Side-chain replacements in a nanobody against a Rhodanobacteraceae head-tail joining protein

Target, the head-tail joining protein: MTTAAPEFNALDDELFGEFAEQCSIVRGTDAPVITRCLVDDGAQTLGQHGRIIGNKRVLTFIKSEWSPARADQITVRGAMRKVDEILIDDGYTVQAVMHG

Starting nanobody (VHH): QVQLVESGGGLVQAGGSLRLSCVVSGSISSIYIMGWYRQAPGKQRELVAAIKSSGRIIYVDSVKGRFTISKDNAKKTVYLQMNSLKPEDTADYFCNLYDLLRPRGSVWGQGTQVTVSS

Modelled complex:
Amino acid sequence: MTTAAPEFNALDDELFGEFAEQCSIVRGTDAPVITRCLVDDGAQTLGQHGRIIGNKRVLTFIKSEWSPARADQITVRGAMRKVDEILIDDGYTVQAVMHG
Amino acid sequence: QVQLVESGGGLVQAGGSLRLSCVVSGSISSIYIMGWYRQAPGKQRELVAAIKSSGRIIYVDSVKGRFTISKDNAKKTVYLQMNSLKPEDTADYFCNLYDLLRPRGSVWGQGTQVTVSS
């Protein structure tokens, strides 16, 4: 588990400002939330013994802006997908694997 | 595993030039920043120059106009061209990769020494 170093939070903020895309999030019956995330459609999924078994969409958020949870419905790049699992939470950023 | 290997350091007279290279082995994501840092004896490591995966470049004021950072995506190499070197540029120079996506974190090279004589 990687813990965010404080000196790199500013780098995260700068890179988010350059690369993040707008997304819309629905949690349960709550009103939709508009926020931003990083989209990685090339994330390789490793199976048992470290083999690549596929690619999934991984979304990265600044945790204070949104902390994703399983079953959140997230629309980005014109497609809605649900959060499958939280991959990494280092206290500053959170990565979520999306259902295909 | 991602690894960084620096090269190109050495001894040079003030006013001279050196080119540092940092070769990346392994996989990196599409959102990253690579940079050169330096550390003189007894001092904290400090940023010198950085280049984002987008191509955007950052320099600290003390090297602007003298140093040039560049990258070659095909060779997975980042360069630091250092011109008009001064004795105060003497330091161990380290390459750093900060990958925002997979895995999120920082990787350092072993360093290459630059010594600028008066």

The site comprised a helical stretch of the target, with hydrophobic Phe8, Leu11, Leu15 and Phe19 among acidic Asp12, Glu14 and Glu18, and a neighboring strand-and-loop surface bearing Leu38, Asp40, Asp90, Thr93 and Gln95. Numbering is sequential along each chain, not by an antibody scheme. All structures and outcomes here were computed, and none was measured. Each variant was built on and compared with the template, the best design so far. Replacements always refer to the nanobody.

1. Tyr32Asn/Tyr98Gly/Arg104Leu was predicted to be deleterious, and gave no reliable pose. In CDR3, Tyr98 had covered target Phe8, Leu11 and Leu15 and hydrogen-bonded to Asp12, while Arg104 paired with target Asp12 and Asp90. Losing the ring and the charge probably mattered more than changing CDR1 Tyr32, which only grazed the target.

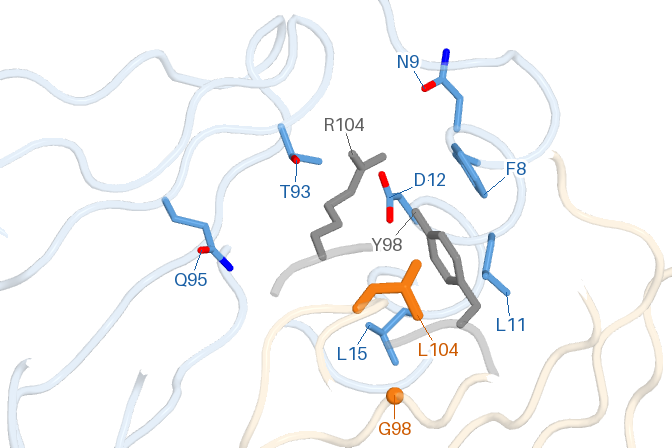
Arg104Leu and Tyr98Gly near target Phe8, Asp12 and Thr93, with old side chains gray, new ones orange and target residues blue. In every panel, a dashed line is a polar contact in that particular model; a bond that most other predictions lack is treated as absent in the text.

2. The calculation disfavored Lys52His/Tyr98Gly, again without a dependable complex. Histidine would be a weak substitute in the salt bridges from CDR2 Lys52 to target Glu14 and Glu18, but the missing Tyr98 ring may have been enough to explain the result.

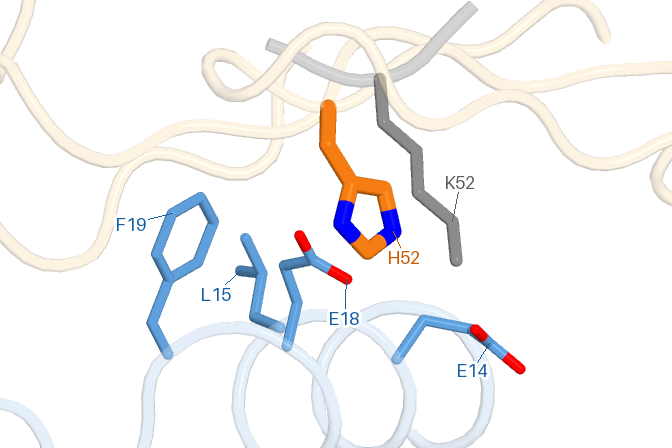
Lys52His beside target Glu14, Leu15 and Glu18.

3. Ser54Pro/Tyr98Phe was also predicted to be deleterious, with placement uncertain. Each replacement removed a hydroxyl, so neither side chain could keep its hydrogen bond, from position 54 to target Glu18 or from 98 to target Asp12. Proline may also have strained CDR2.

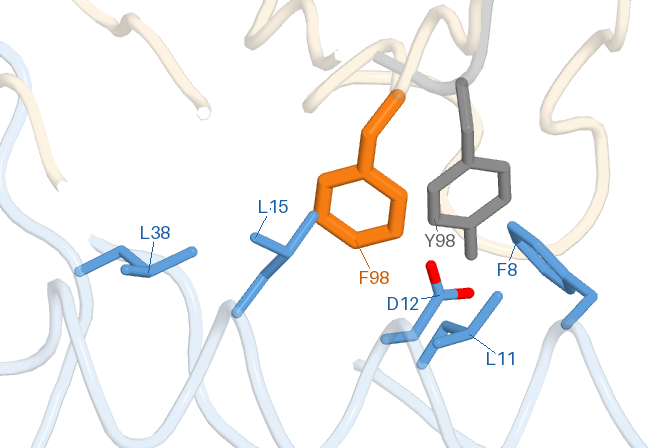
Tyr98Phe among target Phe8, Leu11, Asp12 and Leu15.

4. Ile31Thr/Arg102Tyr was disfavored and could not be placed with confidence. CDR1 Ile31 had rested on target Leu15, Phe19 and Leu38, a greasy patch presumably less suited to threonine. Tyrosine also gave up the salt bridge from Arg102 to target Asp40.

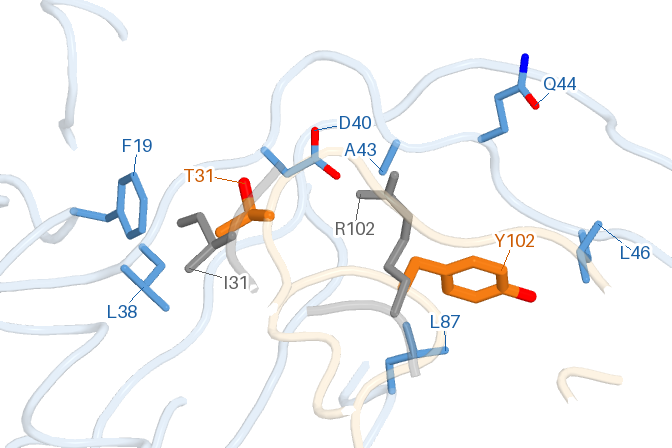
Arg102Tyr and Ile31Thr near target Phe19, Leu38 and Asp40.

5. Leu100Ile/Gly105Arg was predicted to be beneficial and became the template. Ile100 kept leucine's contacts with target Asp12, Leu15 and Leu38 and added Phe16. Arg105 took over the salt bridge to target Asp90 and hydrogen bond to Thr93 from Arg104, which also let go of Asp12. Since the polar contacts largely changed hands, the gain may have come from packing, including new contacts of Arg56 with target Glu18 and Pro103 with target Ile88.

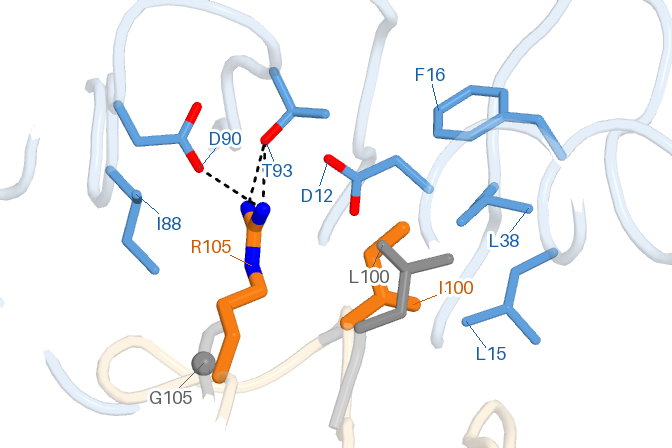
Leu100Ile and Gly105Arg near target Phe16, Leu38, Asp90 and Thr93.

6. The calculation favored Arg56Lys/Tyr98His, and both replacements were carried forward. Lys56 lay against target Glu18 as arginine had. His98 retained target Phe8, Leu11 and the hydrogen bond to Asp12, though it no longer reached Leu15. A smaller hydrogen-bonding ring was apparently tolerated, but the contacts do not explain the gain.

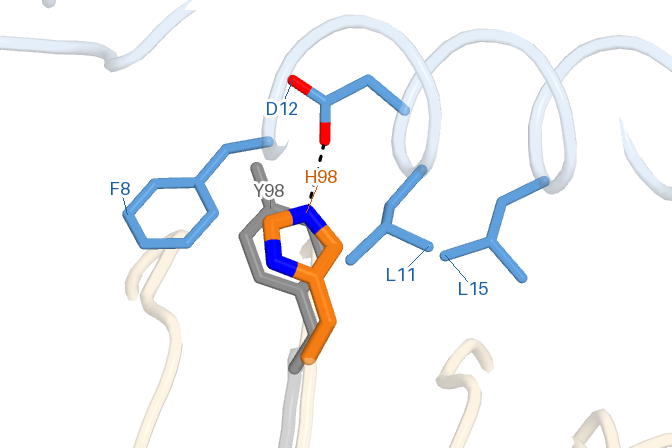
Tyr98His with target Phe8, Leu11, Asp12 and Leu15.

7. Ile31Phe/Arg102Asn was strongly disfavored. Phe31 touched target Phe19 and Leu38 but not Leu15, and in CDR2, Lys52 lost target Leu15 and Ile58 lost target Glu14. Position 102 had no persistent contact before or after, which suggests that the bulky ring at 31 disturbed the fit.

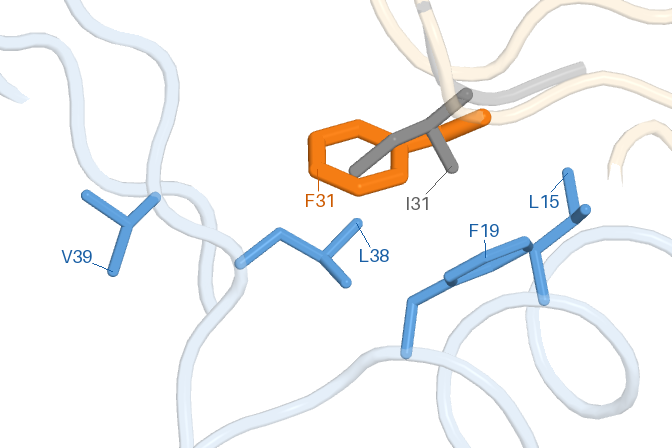
Ile31Phe against target Leu15, Phe19 and Leu38.

8. Ile33Tyr/Leu101Thr was predicted to be highly deleterious, leaving no credible pose. CDR1 Ile33 had nestled against target Leu11 and Leu15, where tyrosine may have been too large. Threonine offered less nonpolar surface than CDR3 Leu101, which had lain on target Leu38 and Asp40.

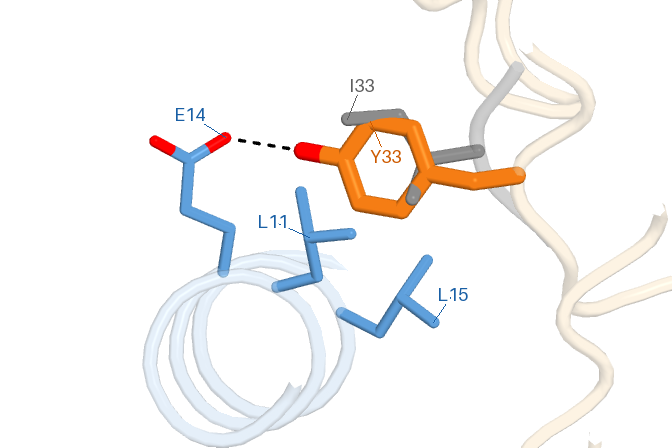
Ile33Tyr beside target Leu11, Glu14 and Leu15.

9. Lys56Gln/Ser106Leu was heavily disfavored too. Uncharged Gln56 scarcely reached target Glu18. Leu106 met target Phe8 as serine had, but His98 lost that ring and Lys52 lost target Leu15. Leucine may have crowded the end of the helix while CDR2 lost a useful charge.

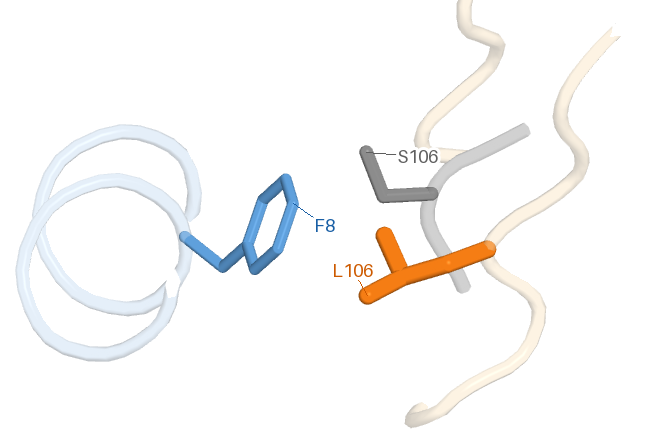
Ser106Leu next to target Phe8.

10. Ile31Met/Lys52Leu/His98Tyr was predicted to be beneficial and was adopted as the template. Met31 kept target Phe19 and Leu38 while releasing Leu15, which the restored Tyr98 now covered. Leu52 gave up lysine's salt bridges and lay across target Glu14, Leu15 and Glu18, while Lys56 picked up the pairing with Glu14. CDR2 seemed to have divided packing and charge between separate residues, though no single replacement can be credited.

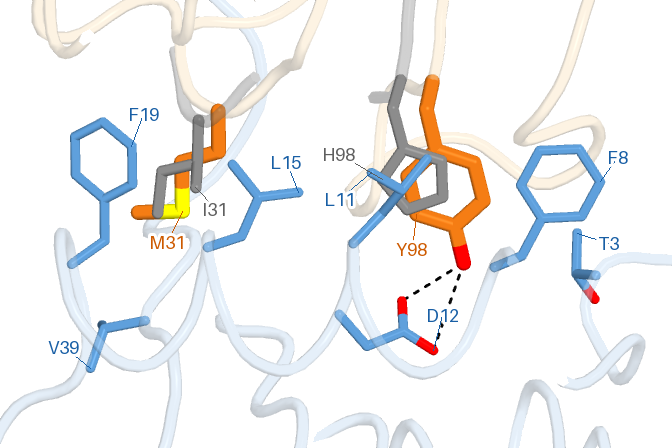
His98Tyr and Ile31Met near target Phe8, Asp12, Leu15 and Phe19.

11. The calculation strongly disfavored Met31Ile/Lys56Ser. Ile31 regained target Leu15, and Ser56 hydrogen-bonded to target Glu18, but the salt bridge to Glu14 vanished, as did Leu52's contact with that glutamate. Isoleucine had served at 31 in earlier templates, so the lost lysine was the likelier cause.

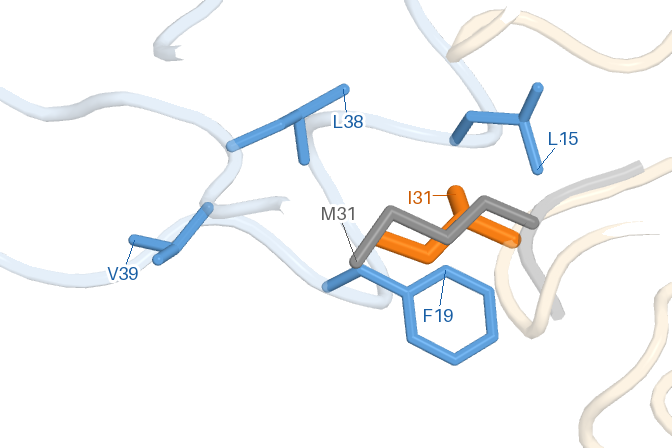
Met31Ile with target Leu15, Phe19 and Leu38.

12. Ile58Tyr/Asn96Arg was predicted to be deleterious. Tyr58 added a hydrogen bond to target Glu14, and Arg96, where asparagine had only brushed target Phe8, leaned on that ring and paired with Glu7. However, the backbone hydrogen bond from Ile100 to target Gln95 disappeared. The peripheral gains may have come at the cost of seating CDR3.

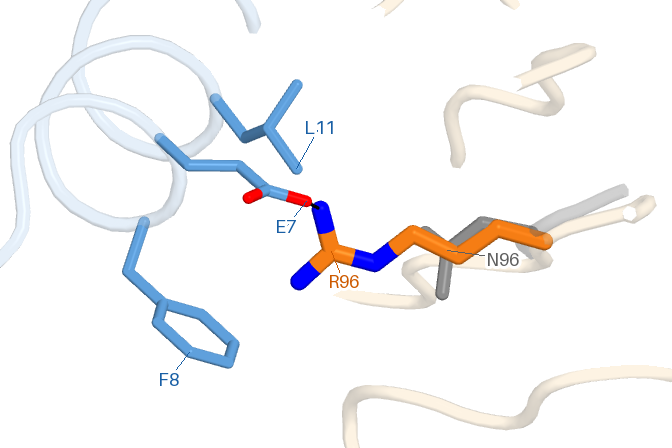
Asn96Arg near target Glu7, Phe8 and Leu11.

13. Ser54Asp/Arg105Tyr was sharply disfavored, and no trustworthy complex emerged. Aspartate put a negative charge where serine had hydrogen-bonded to target Glu18, and tyrosine could not reproduce arginine's salt bridge to target Asp90. Both changes plausibly clashed with the acidic character of the site.

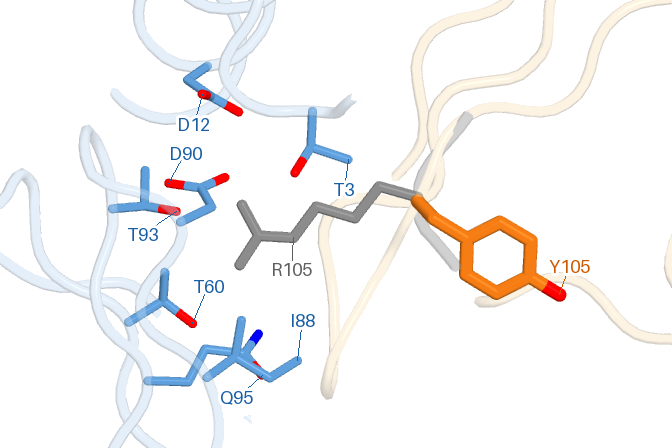
Arg105Tyr, with the variant laid onto the template's pose, near target Asp90, Thr93 and Gln95.

14. Ser53Met/Lys56Tyr was predicted to be very deleterious, with the binding mode unresolved. Ser53 had barely reached target Phe19, and methionine may not have fitted there. Tyrosine removed the charge that Lys56 had offered to target Glu14.

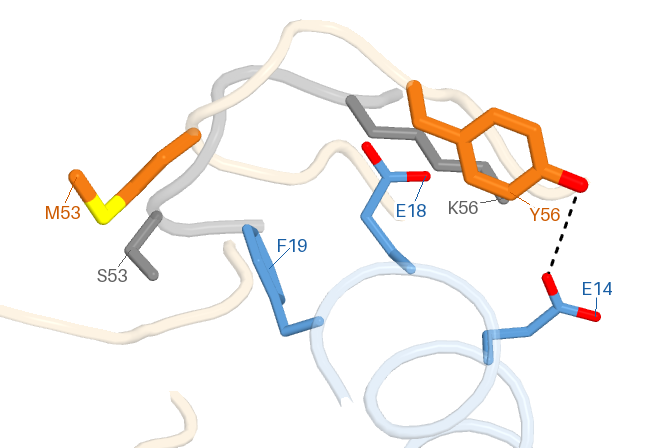
Lys56Tyr and Ser53Met near target Glu14, Glu18 and Phe19.

15. The calculation weighed heavily against Ile33Trp/Tyr98Asp. Trp33 kept target Leu11 and Leu15, added Glu14 and hydrogen-bonded to the Leu11 backbone. Asp98, though, abandoned tyrosine's packing and set a like charge beside target Asp12, and Ser106 lost target Phe8. Repulsion and the uncovered hydrophobic face probably outweighed anything tryptophan added.

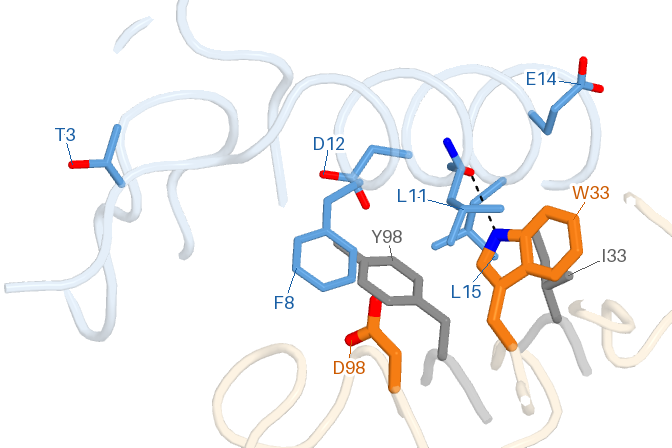
Ile33Trp and Tyr98Asp among target Phe8, Leu11, Asp12 and Leu15.

16. Lys56Pro/Leu101Tyr was disfavored. The nanobody adopted a different pose, with Pro56 on target Phe19 instead of the glutamates. Tyr101 hydrogen-bonded to target Asp40, which leucine had merely touched, and reached Val58, Leu87 and Gln95. These contacts belonged to another arrangement and apparently did not make up for the changes in CDR2.

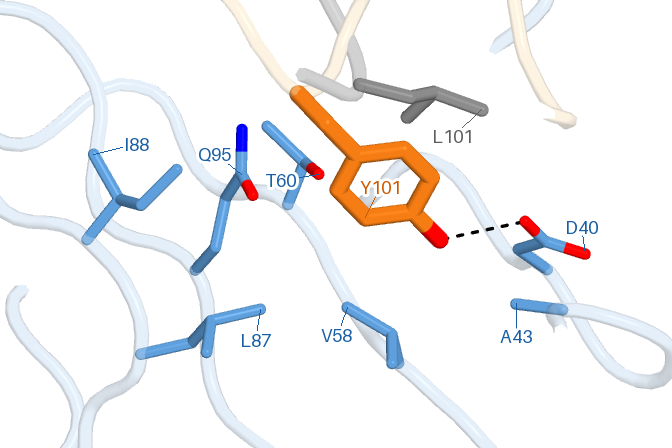
Leu101Tyr near target Asp40, Val58, Leu87 and Gln95.

17. Ser53Ala/Arg105Pro was predicted to be deleterious. Ala53 skimmed target Phe19 just as serine had, whereas Pro105 made no lasting contact. The loss of arginine's links to target Asp90 and Thr93 was the most likely explanation.

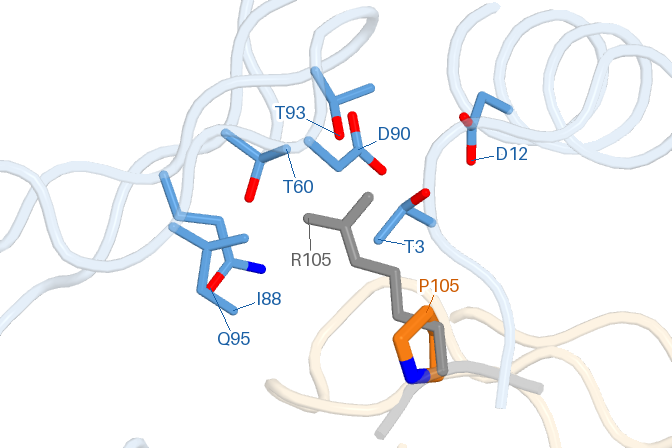
Arg105Pro near target Ile88, Asp90 and Thr93.

18. Leu52Arg/Arg105Ser was strongly disfavored. Arg52 formed salt bridges with target Glu14 and Glu18 but left Leu15, while Lys56 lost both glutamates and Ile33 lost target Leu11. Ser105 made no stable contact. Arg102 and Arg104 regained target Asp40 and Asp12, respectively, but these salt bridges seemingly could not replace the helix packing and the link to target Asp90.

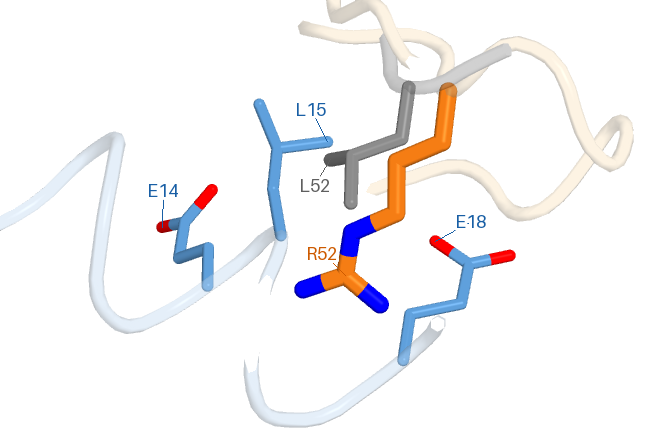
Leu52Arg beside target Glu14, Leu15 and Glu18.

The best design overall was variant 10, which the calculation favored by a wide margin over the start and modelled with a confident interface. It carried Ile31Met/Lys52Leu/Arg56Lys/Leu100Ile/Gly105Arg, with position 98 back to tyrosine.

Final nanobody: QVQLVESGGGLVQAGGSLRLSCVVSGSISSMYIMGWYRQAPGKQRELVAAILSSGKIIYVDSVKGRFTISKDNAKKTVYLQMNSLKPEDTADYFCNLYDILRPRRSVWGQGTQVTVSS

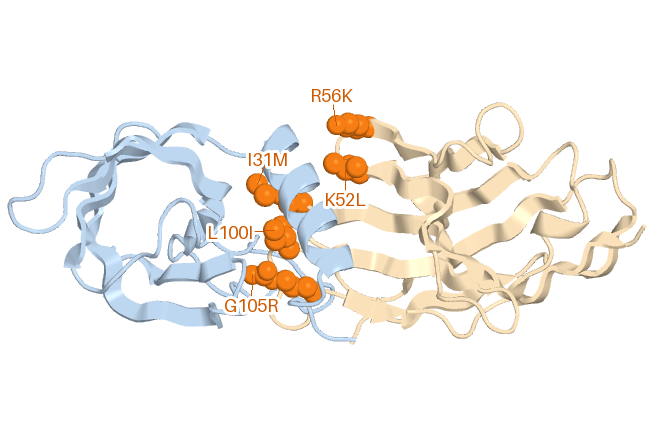
The final complex, with the target pale blue, the nanobody pale orange and side chains that differ from the start as orange spheres.

The predictions favor a binder that covers the target's hydrophobic helical face and answers the acids around it, although no replacement was tested alone. At nanobody position 98 they favor a ring that can hydrogen-bond, tyrosine or histidine, over target Phe8 and Leu11 and beside Asp12. Aliphatic side chains suit the rest of the core: Met31 on target Phe19 and Leu38, Ile33 on target Leu11 and Leu15, Leu52 on target Leu15 between the glutamates, and Ile100 on target Leu15, Phe16 and Leu38. At the rim, they favor Lys56 for target Glu14, the Ser54 hydroxyl for target Glu18, and Arg105 for target Asp90 and Thr93.

The changes to avoid, on these predictions, are acidic residues at 54 or 98, loss of the ring at 98 or of the positive charge at 56 or 105, and probably aromatic bulk at 31 or 33. Extra salt bridges and hydrogen bonds were not favored when established contacts were lost along the way.